The target is the large polyvalent protein associated domain-containing protein from the Colletotrichum gloeosporioides species complex.

Its sequence, which may cover just one domain, is: MMPYTRLQPRIIYHTAGFHVLNTDGDVKRQSRLAVQDLRHLFPNSSVTVETVWHGDTAHTVIDIQGGFIDSDRYATAFEIMKDLFMGYSISTSTTELPILVE

Our starting nanobody, numbered sequentially along its chain, is: QVQLQESGGGLVQPGGSLRLSCAASGFTFSYFYMSWVRQAPGEGREWVSDISGIDGSTFYADSVKGRFTIARDNVKNTLYLLMDSLKSDDTAVYYCARGRLASRGNLSSATHWGQGTQVTVSS

Every structure and binding outcome here is a computational prediction, not a measurement.

In the first trial, the binder receives Y31→Q in CDR1, with R100→F and A102→L in CDR3. Predicted affinity decreases. Neither this variant nor the starting design can be placed reliably on the target, so we have no contacts to explain the difference. The starting design remains our baseline, the best design so far.

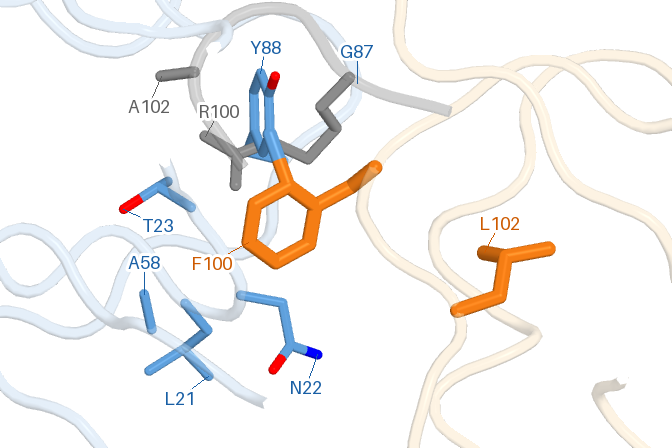
R100→F and A102→L near target L21, N22 and Y88, with the old binder laid onto the new pose, old side chains gray, new ones orange and target residues blue. The close-ups each come from a single predicted structure, whose polar contacts are dashed; the text counts only contacts that most of the models share.

Trial 2 makes the CDR1 substitutions T28→N and S30→K, and predicted binding is stronger. The binder now takes up a definite position. Its N28 hydrogen-bonds to target D72, including the backbone, and to target T76, while its K30 only grazes D72. An amide suits these polar partners, and a lysine plausibly suits the acidic surroundings, but we cannot separate their effects. Both enter the baseline.

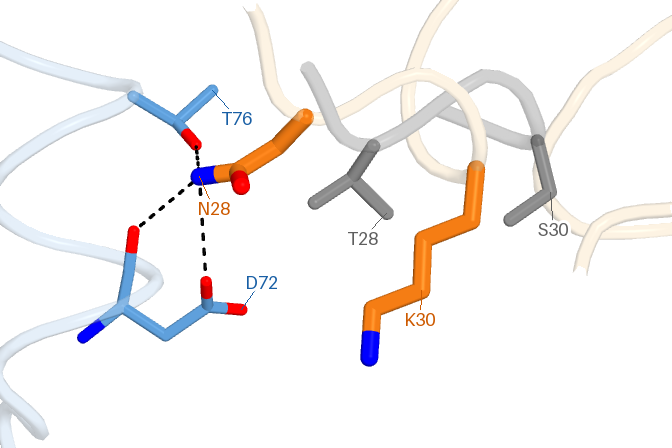
T28→N and S30→K beside target D72 and T76.

Trial 3 combines G26→M, R98→T and L101→Y, and it scores far below the baseline. Beforehand, binder R98 forms salt bridges with target E79 and D83, binder L101 rests against target D37, L41 and I80, and binder G26 skims target E79. Afterward, there is no dependable pose. Threonine cannot replace the arginine's charge, and tyrosine may fit poorly where leucine sits. We keep none of these.

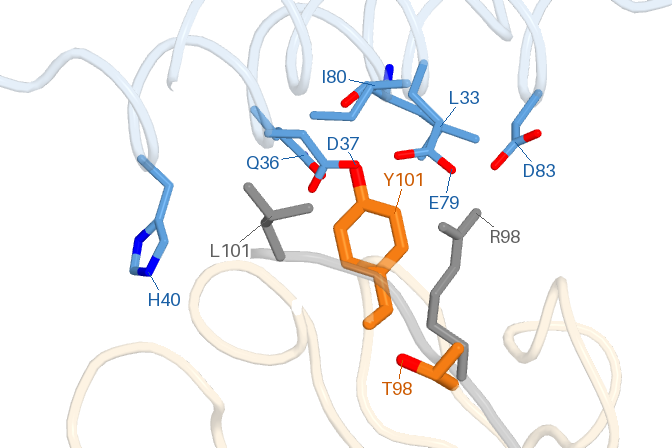
L101→Y and R98→T, overlaid on the earlier pose, near target D37, E79, I80 and D83.

Trial 4 stays within CDR3, with R100→I, L101→N and H112→N. Predicted affinity decreases sharply. In the baseline, binder R100 lies along target L33 and D37, hydrogen-bonding to the backbone of the first and forming a salt bridge with the second. Isoleucine's side chain can make neither bond, and asparagine at 101 gives up leucine's nonpolar surface. These seem likelier causes than losing H112, which only brushes target D83, though the variant's placement is too uncertain to tell.

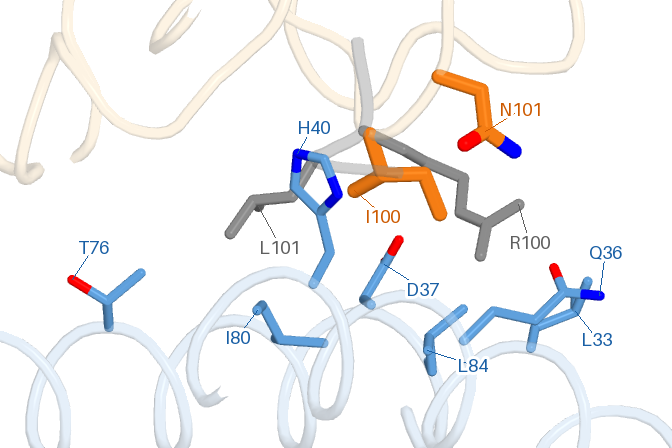
R100→I and L101→N, overlaid on the earlier pose, near target L33, D37, H40 and I80.

In trial 5, F32→M and R100→P together are predicted to weaken binding. The binder gives up an aromatic ring against target T76 as well as the arginine that meets target D37, and no clear binding mode remains. Proline also restricts the backbone, so it may distort CDR3. The baseline stands.

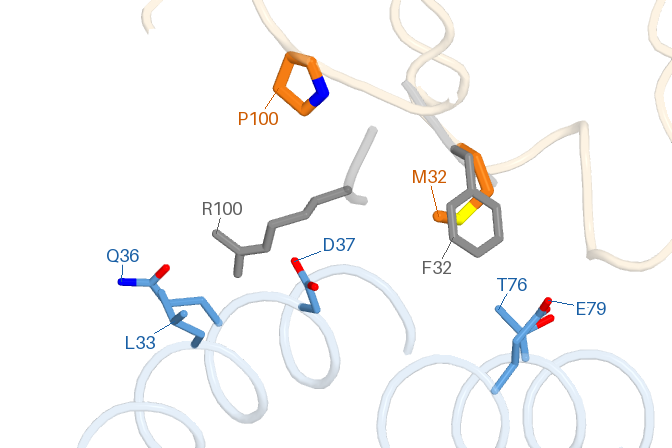
R100→P and F32→M, overlaid on the earlier pose, near target L33, D37 and T76.

Trial 6 brings N28→D, F32→W and R98→M, and predicted binding is much weaker. The variant has no trustworthy pose, so we reason from the old contacts. Aspartate at 28 would put a negative charge beside target D72, and methionine at 98 removes the positive partner of target E79 and D83. With those alongside, we cannot judge the larger ring at 32.

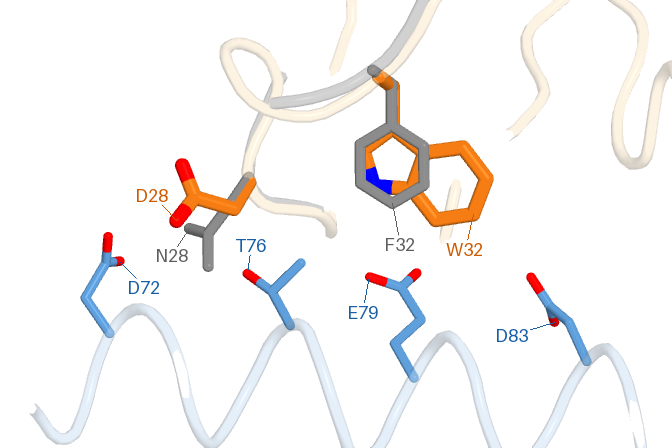
N28→D and F32→W, overlaid on the earlier pose, near target D72, T76, E79 and D83.

Trial 7 joins N28→D with I54→Y and R100→N, a set that is predicted to be harmful. Binder I54, in CDR2, leans on target H40 in the baseline, but what tyrosine does there is unclear because the variant cannot be positioned reliably. Charge offers a plausible explanation: the binder gains an acid near target D72 and loses a base near target D37.

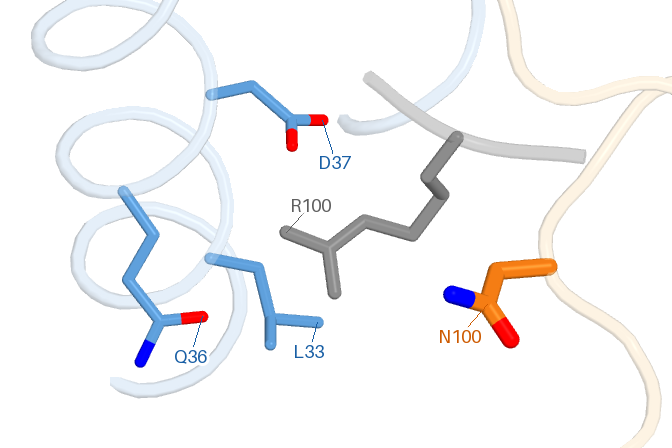
R100→N, overlaid on the earlier pose, near target L33, Q36 and D37.

With F32→W and G105→R in trial 8, predicted affinity increases. Where the binder's phenylalanine reaches only target T76, tryptophan spreads across T76, E79 and I80, covering more of that helix. Position 105 has no consistent target contact before or after. The broader packing is an appealing explanation, although the added positive charge may contribute too. Both substitutions are carried forward.

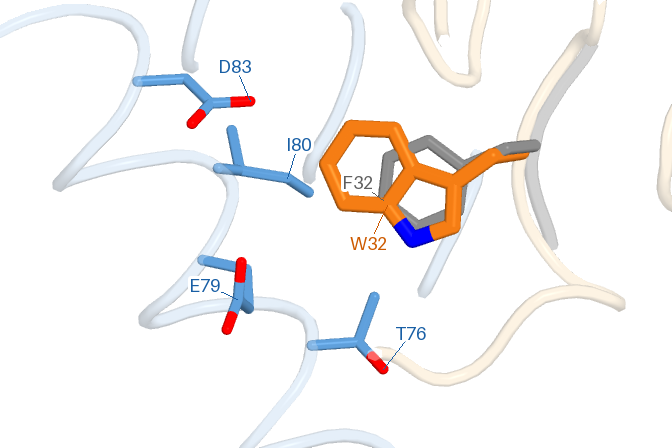
F32→W beside target T76, E79, I80 and D83.

Trial 9 pairs N28→K with Y31→Q and scores far below this new baseline. Binder Y31 ordinarily nestles against target L41, R73 and T76 and hydrogen-bonds to D72, while binder N28 bonds to target D72 and T76. The variant loses its defined pose. Glutamine can form hydrogen bonds but lacks a broad ring, and lysine may be too long to stand in for asparagine.

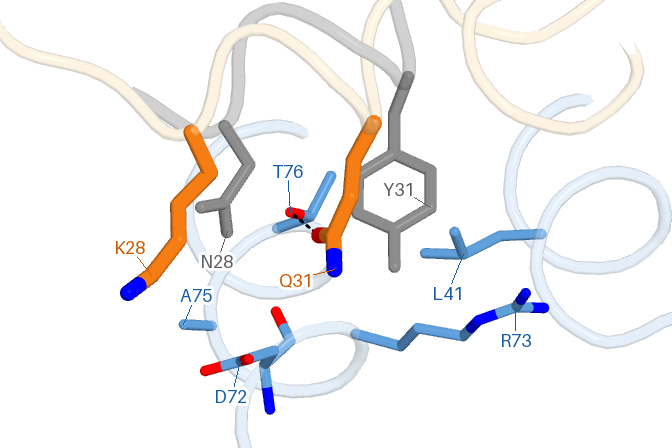
Y31→Q and N28→K beside target L41, D72, R73 and T76.

In trial 10, R100→T, T111→L and H112→L are predicted to weaken binding greatly. Binder T111 and H112 make only glancing contact with target D83, whereas binder R100 by now hydrogen-bonds to target Q36 as well as holding L33 and D37. Threonine has neither the reach nor the charge for that job, and the leucines offer an aspartate little. Either could explain why no convincing complex emerges.

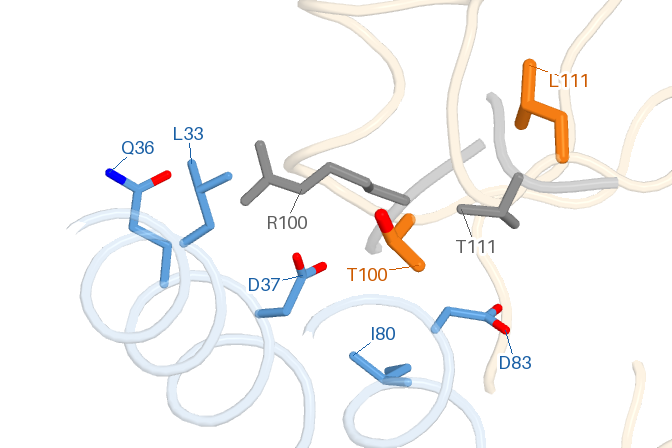
R100→T and T111→L near target L33, Q36, D37 and D83.

Trial 11 is a single substitution in CDR3, R104→P, and it is predicted to be helpful. Neither residue keeps a contact with the target, yet binder L101 gains packing against target T76. The effect therefore looks indirect, perhaps because proline stiffens the loop in a shape that presents its neighbors well. P104 joins the baseline.

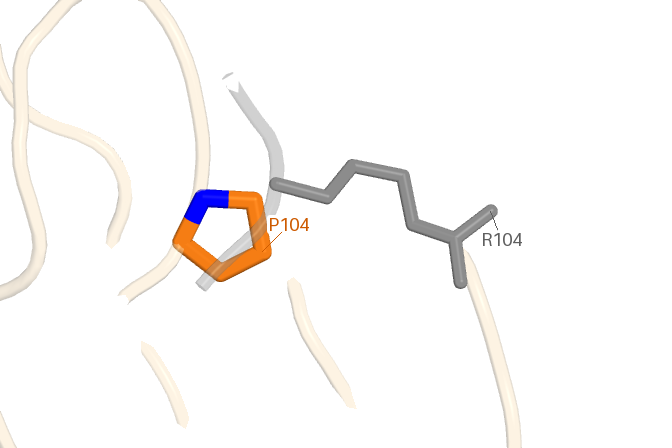
R104→P, with no target residue close enough to draw.

Trial 13 follows from the same loop-by-loop logic as any other, but first comes trial 12, with R100→Y and L101→V, where predicted binding is far weaker. Tyrosine cannot form the salt bridge with target D37, and the shorter valine may not span the patch that leucine covers, target D37, L41, T76 and I80. The variant's position is unresolved, so both reasons are inferences.

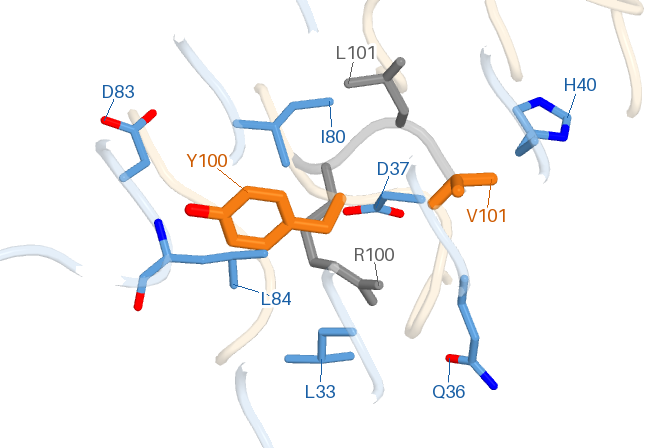
R100→Y and L101→V near target L33, Q36, D37 and I80.

Trial 13 makes W32→Y and R105→G, and predicted affinity decreases. Tyrosine hydrogen-bonds to target E79 but gives up tryptophan's packing along the helix. Binder R105, which in the current baseline forms a salt bridge with target D83, loses it as glycine. Other contacts shift too: binder N28 and L101 gain backbone hydrogen bonds, while binder R98 loses its bridge to target E79 and binder T111 its bond to target D83. Either substitution could be responsible, and we retain W32 and R105.

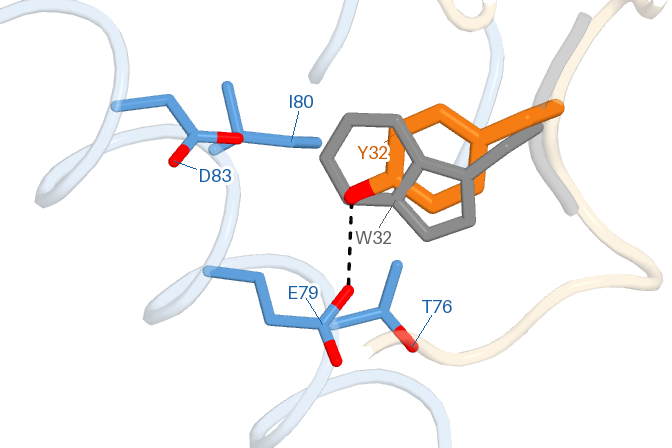
W32→Y beside target T76, E79, I80 and D83.

Trial 14 introduces N28→T, G56→S and G99→M, and it scores above the baseline. Binder position 28, back to its original threonine, trades a hydrogen bond with target D72 for packing there, and bonds to target E79 through both backbone and side chain. Binder S56 and M99 have no lasting target contact. Nearby, binder Y31 moves its hydrogen bond from target D72 to D70, and binder W32 gains one to target E79. Binder I54 leaves target H40, and binder R98 loses its bridge to E79. The rearranged CDR1 may outweigh those losses, though no substitution is isolated. All three are kept.

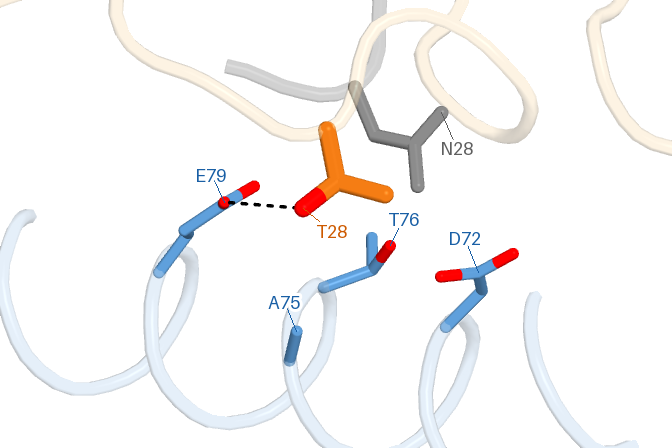
N28→T beside target D72, A75, T76 and E79.

In trial 15, N106→S alone is predicted to be harmless, leaving the design about level with the baseline. Neither side chain at this CDR3 position engages the target steadily, which fits the result. The baseline does not change.

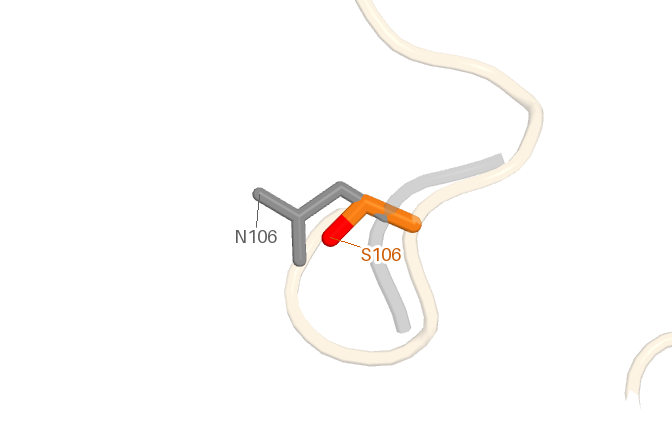
N106→S, with no target residue close enough to draw.

Trial 16 groups Y33→L, N106→S and S109→G, and together they are predicted to strengthen binding. None of these binder positions holds a target contact before or after, so contacts do not explain the gain. Since N106→S is neutral alone, the other substitutions or the combination presumably matter, perhaps through loop shape. This becomes the baseline.

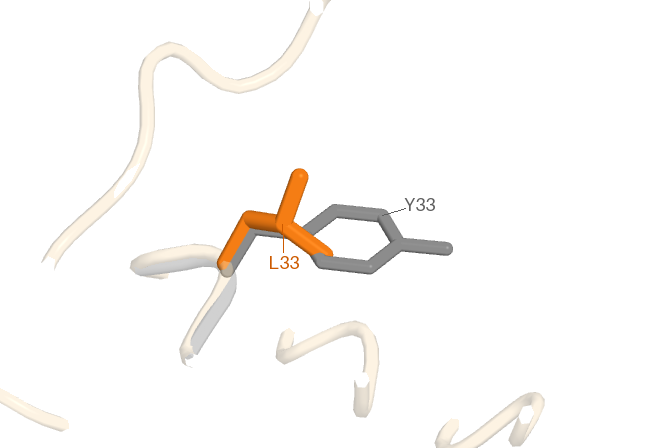
Y33→L in the binder, with no target residue close enough to draw.

For trial 17, the substitutions are T28→K and L101→Y, and predicted affinity decreases steeply. Lysine forms a salt bridge with target D72, but threonine's bonds to target E79 disappear, and binder K30 loses its own bridge to D72. Tyrosine keeps the backbone bond to target D37 and the contact with H40, but no longer packs against D37 or L41. Next door, binder R100 lets go of target L33. The new salt bridge appears merely to replace an existing one, while the bulkier ring may unseat CDR3.

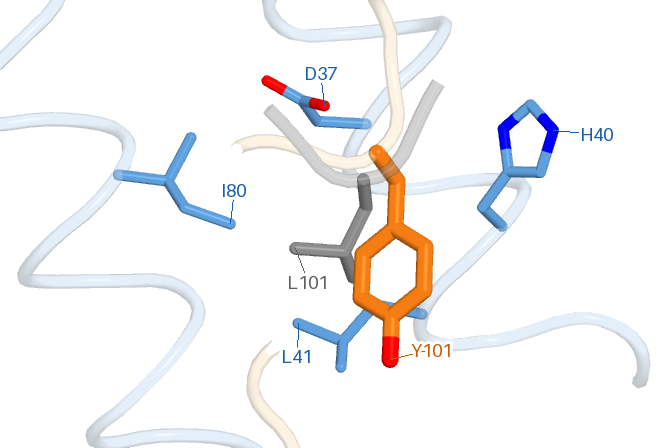
L101→Y beside target D37, H40, L41 and I80.

Trial 18 applies W32→K and R100→I, a pair predicted to be very harmful. The binder loses the ring that covers target T76, E79 and I80, along with the arginine that holds target L33, Q36 and D37, and its placement becomes uncertain. Lysine might seem to suit E79, but any such attraction apparently cannot offset these combined losses.

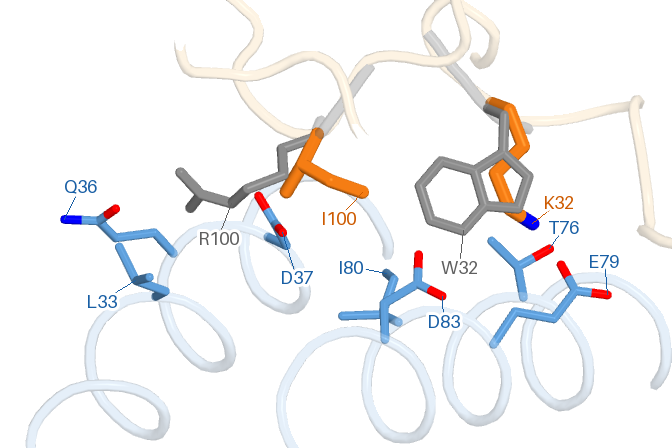
R100→I and W32→K, overlaid on the earlier pose, near target L33, D37, T76 and E79.

The best design overall is the one from trial 16, with a confidently modelled interface and far stronger predicted binding than the start. It carries S30→K, F32→W, Y33→L, G56→S, G99→M, R104→P, G105→R, N106→S and S109→G.

Its sequence is: QVQLQESGGGLVQPGGSLRLSCAASGFTFKYWLMSWVRQAPGEGREWVSDISGIDSSTFYADSVKGRFTIARDNVKNTLYLLMDSLKSDDTAVYYCARMRLASPRSLSGATHWGQGTQVTVSS

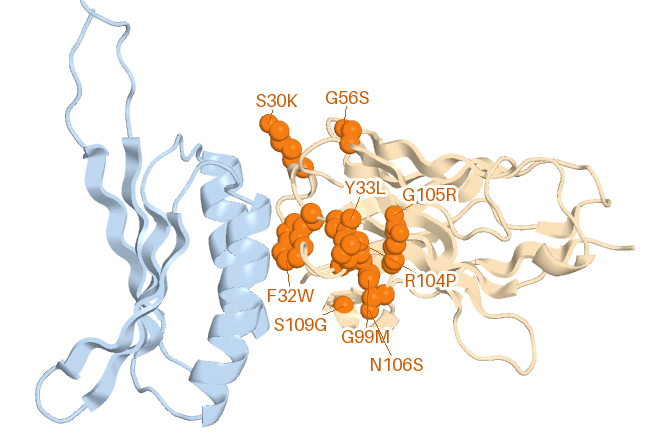
The whole final complex, with the target pale blue, the binder pale orange and side chains that differ from the start as orange spheres.

So what does this target want from a binder? The predictions favor positive charges placed against its acidic residues, with close packing in between. In CDR3, that means arginine at 100 for target L33, Q36 and D37, and arginine at 98 for target D83. Leucine at 101 covers target D37, H40 and L41, and both it and the small A102 bond to D37 through their backbones. From CDR2, I54 adds nonpolar contact with target L41.

In CDR1, the predictions favor aromatic side chains that also form hydrogen bonds. Tyrosine at 31 lies against target L41, D72, R73 and T76 and bonds to D70, while tryptophan at 32 covers target T76, E79 and I80 and bonds to E79. A small, neutral, polar residue suits binder position 28, and lysine at 30 pairs with target D72. Away from the contact surface, proline is favored at binder position 104.

The designs predicted to bind more weakly suggest what to avoid in the binder: removing R98 or R100, replacing L101 with something shorter, polar or bulkier, stripping the ring from 31 or 32, and putting either charge at 28. Each of these is tested only alongside other substitutions, so the warnings rest on patterns across designs, most consistently the one at R100.